User: A phenylalanine at the start of a helix stands out in this site on GTP cyclohydrolase 1, from an FCB group bacterium. Here are the target and a 67-residue minibinder.

Target: MDQKKIEKAVELILEAIGEDTRREGLKKTPARVAELYGELFSGIERDPKEEIKLYSFPQHDEMIVAKDITFCSFCEHHLLPFFGKAHIVYIPDNNRITGFSRLARVVEVLAHRPQLQERLTSQVADALLEVLKPKGVLVILEAEQLCLTVRGIKKPGVGIITSASRGVLKNEEKKAFALALIKDKNLSE

Starting binder: RKVIIYYKNYIIIVTIKRDDDGLRITVRVYDLKTGREVKTYVYDTDDDDDDREYEVPIPDNHIIFIV

Here is the predicted structure of the unmutated complex.
Amino acid sequence: MDQKKIEKAVELILEAIGEDTRREGLKKTPARVAELYGELFSGIERDPKEEIKLYSFPQHDEMIVAKDITFCSFCEHHLLPFFGKAHIVYIPDNNRITGFSRLARVVEVLAHRPQLQERLTSQVADALLEVLKPKGVLVILEAEQLCLTVRGIKKPGVGIITSASRGVLKNEEKKAFALALIKDKNLSE
Amino acid sequence: RKVIIYYKNYIIIVTIKRDDDGLRITVRVYDLKTGREVKTYVYDTDDDDDDREYEVPIPDNHIIFIV
Repeated sequence: MDQKKIEKAVELILEAIGEDTRREGLKKTPARVAELYGELFSGIERDPKEEIKLYSFPQHDEMIVAKDITFCSFCEHHLLPFFGKAHIVYIPDNNRITGFSRLARVVEVLAHRPQLQERLTSQVADALLEVLKPKGVLVILEAEQLCLTVRGIKKPGVGIITSASRGVLKNEEKKAFALALIKDKNLSE
Repeated sequence: RKVIIYYKNYIIIVTIKRDDDGLRITVRVYDLKTGREVKTYVYDTDDDDDDREYEVPIPDNHIIFIV
């Protein structure tokens, strides 16, 4: 990532909107934005599949739900943030599982890019399908889109929900059970 | 952060909490036939280490949970 190029671009944006880039409140802003972008777009050159570490344990026929994985991403239309929670469900095949931290890392790598929520959801599902080779996977993202909030559409906190289903989790009965596990507040406490 | 594992007649709920002192894993095992909690296990570690394995006993078997 070219930090100096980002700094210059931010200076140009501030000048173009009519601000004084030398005033005390903005003097360090280009450097601060460039540093922030180094974090928020850290996923562009990373392969999410490399974050997955495989383990083999005794035969399981369980459904595994990793819920409330926080994420923040950026809508590619205007580079405004969207943020919320990811839920990942999979049914292992051939005793292949991964750690919770690894699932969270897959989400992070893909989220730290210019994105669409729908594409991010599908990319997480496809990365997991390719490496874990599960019988099925379901990925659900729920996020607040700042373009809706900032544009004064009157419903702050409105979430957009996207989902991607693969394999046996395309089956409506299995999907409904997975959704029940995600939504049950008693199980979430 | 939670992980929910559905296995045979059990629901296993793993709650993961991180603080300045390390990682606390709370595991609750529920029997779906009775609707009751069978057991609770608590694991504490001084270090916040990805990929740490936890053996969770259940009646007649066990499962492995990995952070």

How do they meet?

Model: The binder's first strand pairs with a target strand, while its Val3, Ile16 and C-terminal end gather around that phenylalanine, the target's Phe100. Every structure and outcome here comes from computer prediction, not from an assay.

User: The first trial edits the binder with Ile4Gln. What happens?

Model: It underperforms the start in silico by a wide margin. Ile4, in the first strand, hydrogen-bonds to the backbone of target Val65 and packs against Val65 and Leu181. Glutamine yields no reliable pose, plausibly because a polar amide suits that greasy patch poorly.

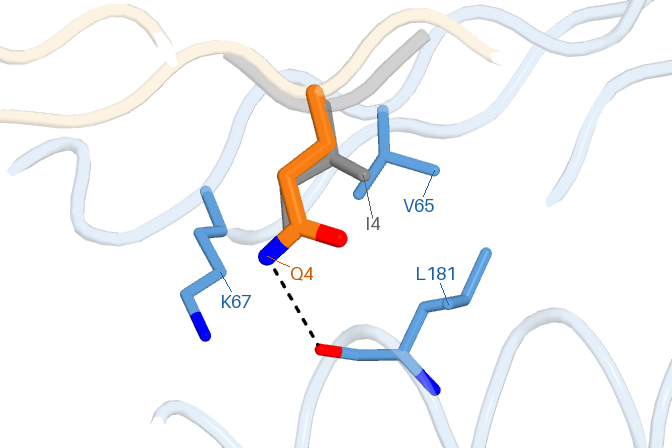
Ile4Gln near target Val65, Lys67 and Leu181, with the old side chain gray, the new one orange and target residues blue. Only one of the repeated predictions is pictured each time, with dashes for its possible hydrogen bonds; a bond that most other predictions lack is treated as absent in the text.

User: What about Ile4Met with Asp51Asn?

Model: This pair also badly underperforms in silico, with no trustworthy pose. Methionine gives up isoleucine's strand-friendly branching. Asparagine removes the charge of loop residue Asp51, which hydrogen-bonds to target Tyr55 and forms a salt bridge with Arg102. Either edit could be responsible.

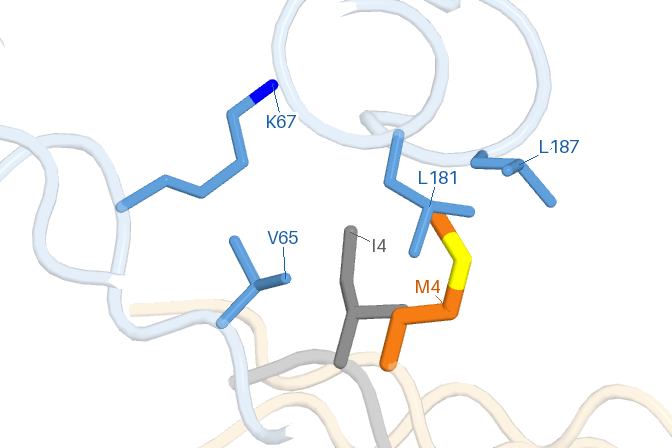
Ile4Met, overlaid on the earlier pose, near target Val65, Lys67, Leu181 and Leu187.

User: And Asp51Gln alone?

Model: In silico it underperforms heavily, again leaving the pose uncertain. Glutamine is longer and neutral, so the short acid's pairing with target Arg102 probably matters. The start remains the working design.

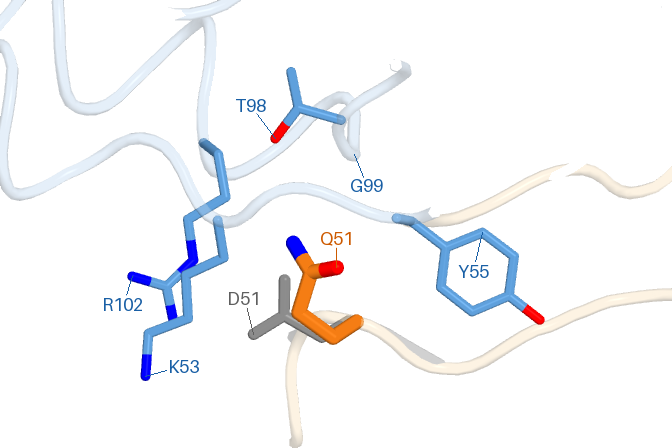
Asp51Gln near target Lys53, Tyr55 and Arg102.

User: How does Tyr6Pro with Ile64Arg fare?

Model: It outperforms the start in silico and becomes the working design. In the first strand, Tyr6 touches target Met63 and Phe177; proline cannot donate a backbone hydrogen bond and loses the pairing with Met63, but nestles against Phe177 and Leu181. In the last strand, Arg64 keeps isoleucine's contact with target Phe57 and adds a backbone hydrogen bond to His60. Either change could explain the gain.

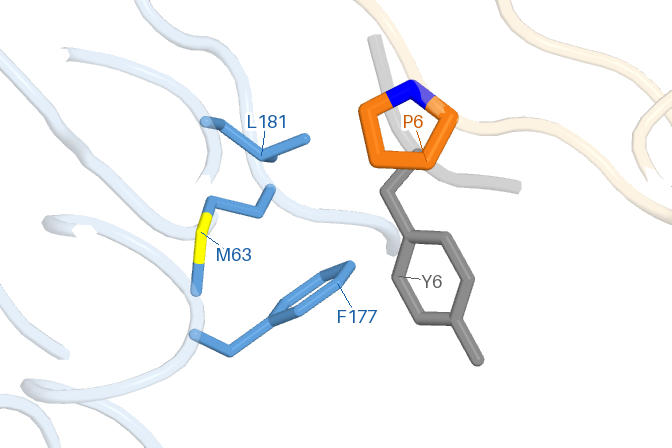
Tyr6Pro near target Met63, Phe177 and Leu181.

User: What does Arg1Met do?

Model: The edit outperforms the working design in silico and is carried forward. At the head of the first strand, arginine's hydrogen bond to target Ser101 gives way to methionine's packing against Ile69 and Phe100. A flexible nonpolar chain seems to suit those hydrophobic neighbors.

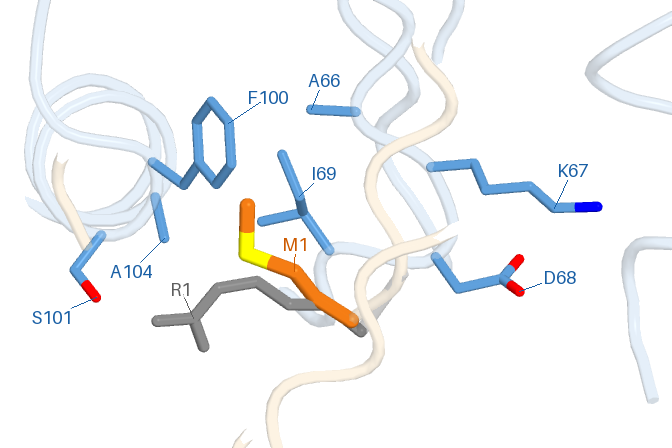
Arg1Met near target Ile69, Phe100 and Ser101.

User: What about His62Arg with Val67Pro?

Model: Together they underperform in silico, so neither is kept. His62, in the last strand, makes a backbone hydrogen bond to target Gln59, whereas arginine finds no lasting contact. The terminal Val67 only grazes the target, and proline gains a backbone hydrogen bond to Ser101. Binder Asp51 also gains a salt bridge to target Lys53, but Ile5 and Ile63 lose their packing on target Phe100 and His60, respectively. The losses may outweigh the gains, though neither edit is isolated.

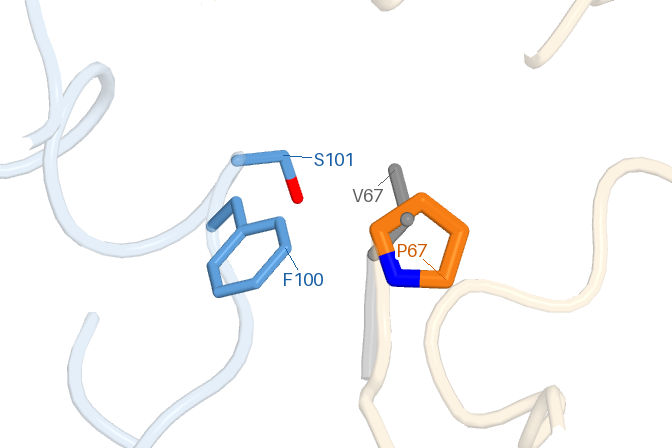
Val67Pro near target Phe100 and Ser101.

User: And Lys2Glu with Tyr7Phe?

Model: They roughly match the working design in silico. Both lie in the first strand. Glu2 keeps the backbone pairing with target Lys67 but drops lysine's hydrogen bonds to the backbone of Leu187, Ser188 and Glu189. Phe7 rests on target Gln59 as tyrosine does.

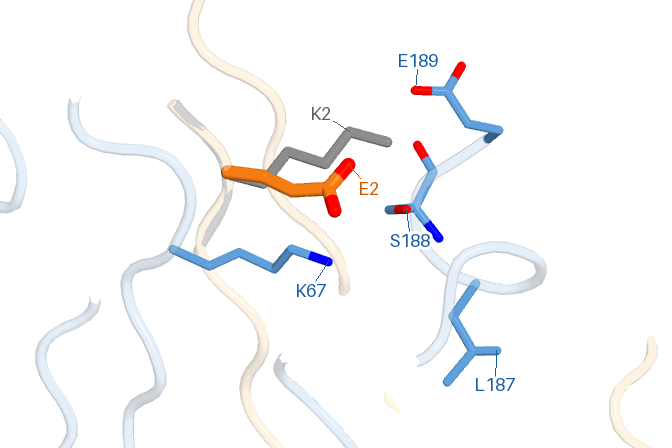
Lys2Glu near target Lys67, Leu187, Ser188 and Glu189.

User: What does Lys2Glu do by itself?

Model: The result is a tie in silico. Glutamate forms a salt bridge with target Lys67, and binder Tyr30 reaches target Leu187, perhaps offsetting the lost hydrogen bonds. The strand pairing holds with either charge.

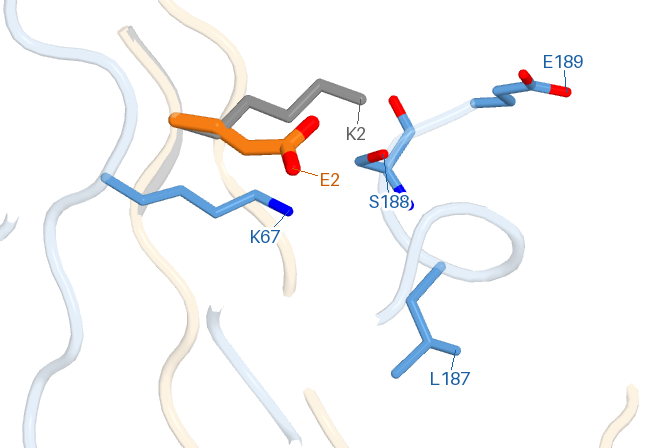
Lys2Glu beside target Lys67 and Leu187 through Glu189.

User: How about Ile66Val?

Model: It performs about the same in silico. Valine, in the last strand, still packs against target Tyr55, Phe57 and Gly99 and bonds to the backbone of Phe100. Isoleucine's extra carbon appears dispensable.

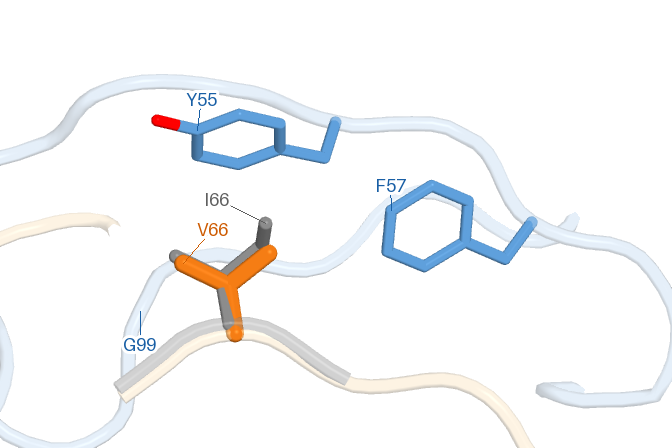
Ile66Val near target Tyr55, Phe57 and Gly99.

User: And Lys2Glu combined with Ile13Val?

Model: In silico, the pair is level with the working design. Glu2 again trades away lysine's bonds to the target's tail backbone, here hydrogen-bonding to Ser188. In the second strand, Val13 retains isoleucine's contact with target Leu187, so the smaller branched chain apparently suffices.

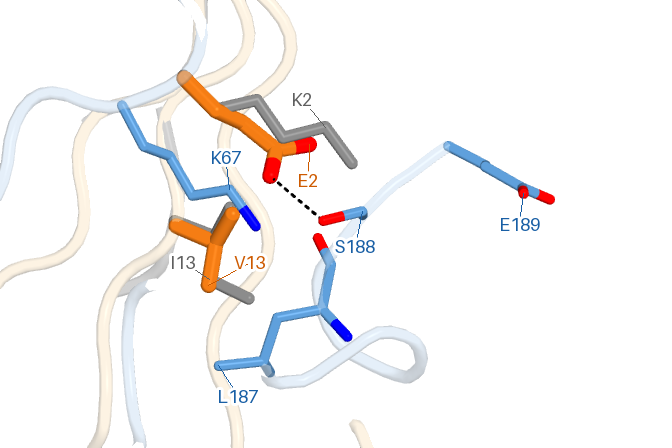
Lys2Glu and Ile13Val with target Lys67, Leu187, Ser188 and Glu189.

User: What follows from Glu53Leu with Arg64Tyr?

Model: Little changes in silico. Leu53, in the fifth strand, and Tyr64 both lean on target Phe57 like their predecessors, and position 64's backbone bond shifts from target His60 to Gln59. Binder Asp49 replaces Asp50 as the partner of target Arg105. Phe57 seems to accept varied neighbors.

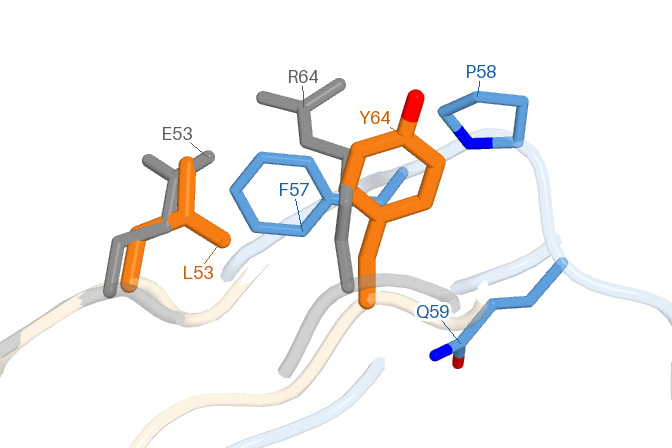
Arg64Tyr and Glu53Leu near target Phe57, Pro58 and Gln59.

User: What about Tyr7Phe with Ile66Val?

Model: This combination ties in silico. Position 7's ring moves from target Gln59 to His60, while Val66 preserves isoleucine's contacts. Both conservative swaps appear tolerated.

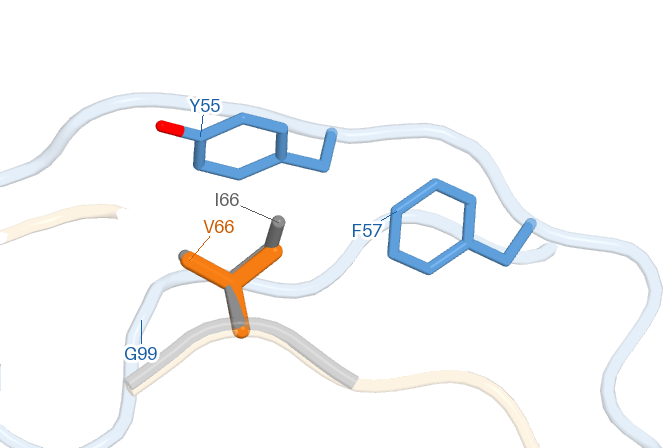
Ile66Val with target Tyr55, Phe57 and Gly99.

User: And Glu37Leu with Ile66Val?

Model: They neither outperform nor underperform in silico. Loop position 37 has no stable contact with the target as either residue, and Val66 sits as before, consistent with the lack of effect.

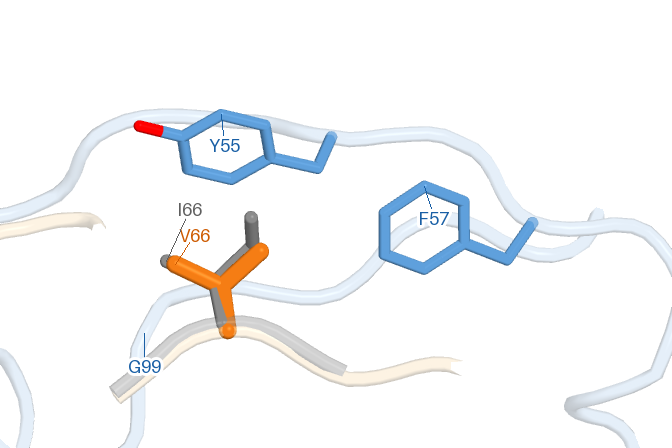
Ile66Val beside target Tyr55, Phe57 and Gly99.

User: How does Tyr7Phe fare alone?

Model: It is on par in silico. The ring again trades target Gln59 for His60, suggesting that the hydroxyl contributes little.

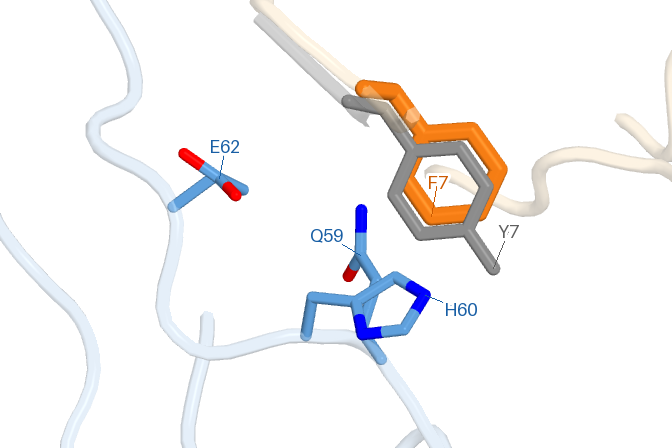
Tyr7Phe near target Gln59, His60 and Glu62.

User: And Glu53Ile with Asn61Gln?

Model: The pair comes out about even in silico. Ile53 keeps glutamate's contact with target Phe57, so the charge looks unnecessary. In the last strand, Asn61 only brushes target Gln59, and glutamine gives up that faint contact.

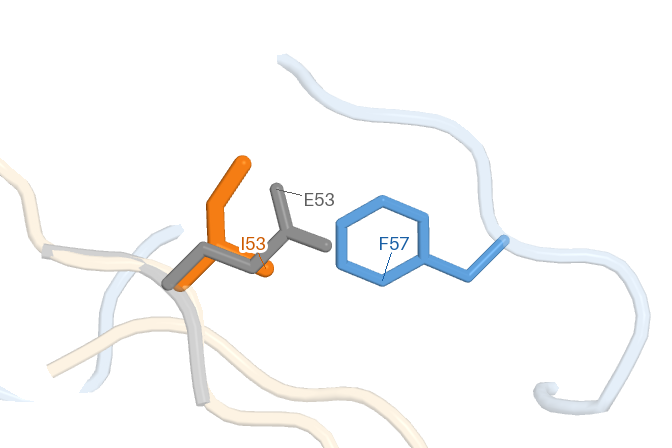
Glu53Ile near target Phe57.

User: Which design is best overall, and what does this target want?

Model: The best carries Arg1Met, Tyr6Pro and Ile64Arg. It far outperforms the start in silico, with a confidently predicted interface, though real binding is unknown.

Final binder: MKVIIPYKNYIIIVTIKRDDDGLRITVRVYDLKTGREVKTYVYDTDDDDDDREYEVPIPDNHIRFIV

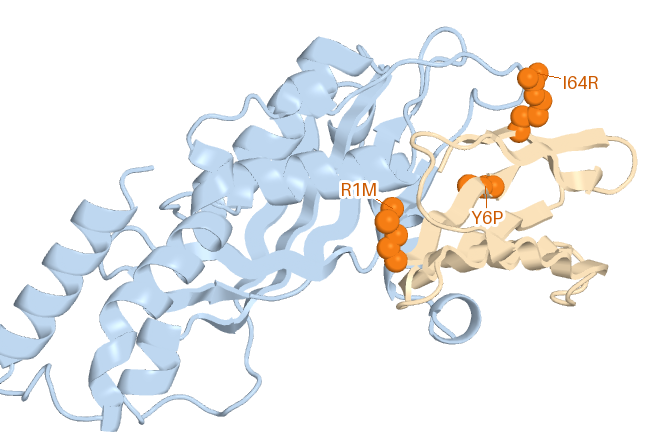
The final complex, with the target pale blue, the binder pale orange and side chains that differ from the start as orange spheres.

The predictions favor a first strand paired with target Val65 and Lys67, and a last strand running past target Phe57 to Phe100. Nonpolar binder residues, including Met1, Val3, Ile5, Ile16 and Phe65, surround Phe100. Position 4 favors isoleucine against target Leu181, and position 51 favors aspartate facing target Tyr55 and Arg102. Pro6, by target Phe177, and Arg64, by Phe57, are favored as a pair.

There is more freedom elsewhere: either charge at binder position 2, tyrosine or phenylalanine at 7, isoleucine or valine at 13 and 66, and acidic or aliphatic chains at 53. The predictions argue against glutamine at 4 or 51, and against combining Met4 with Asn51 or Arg62 with Pro67.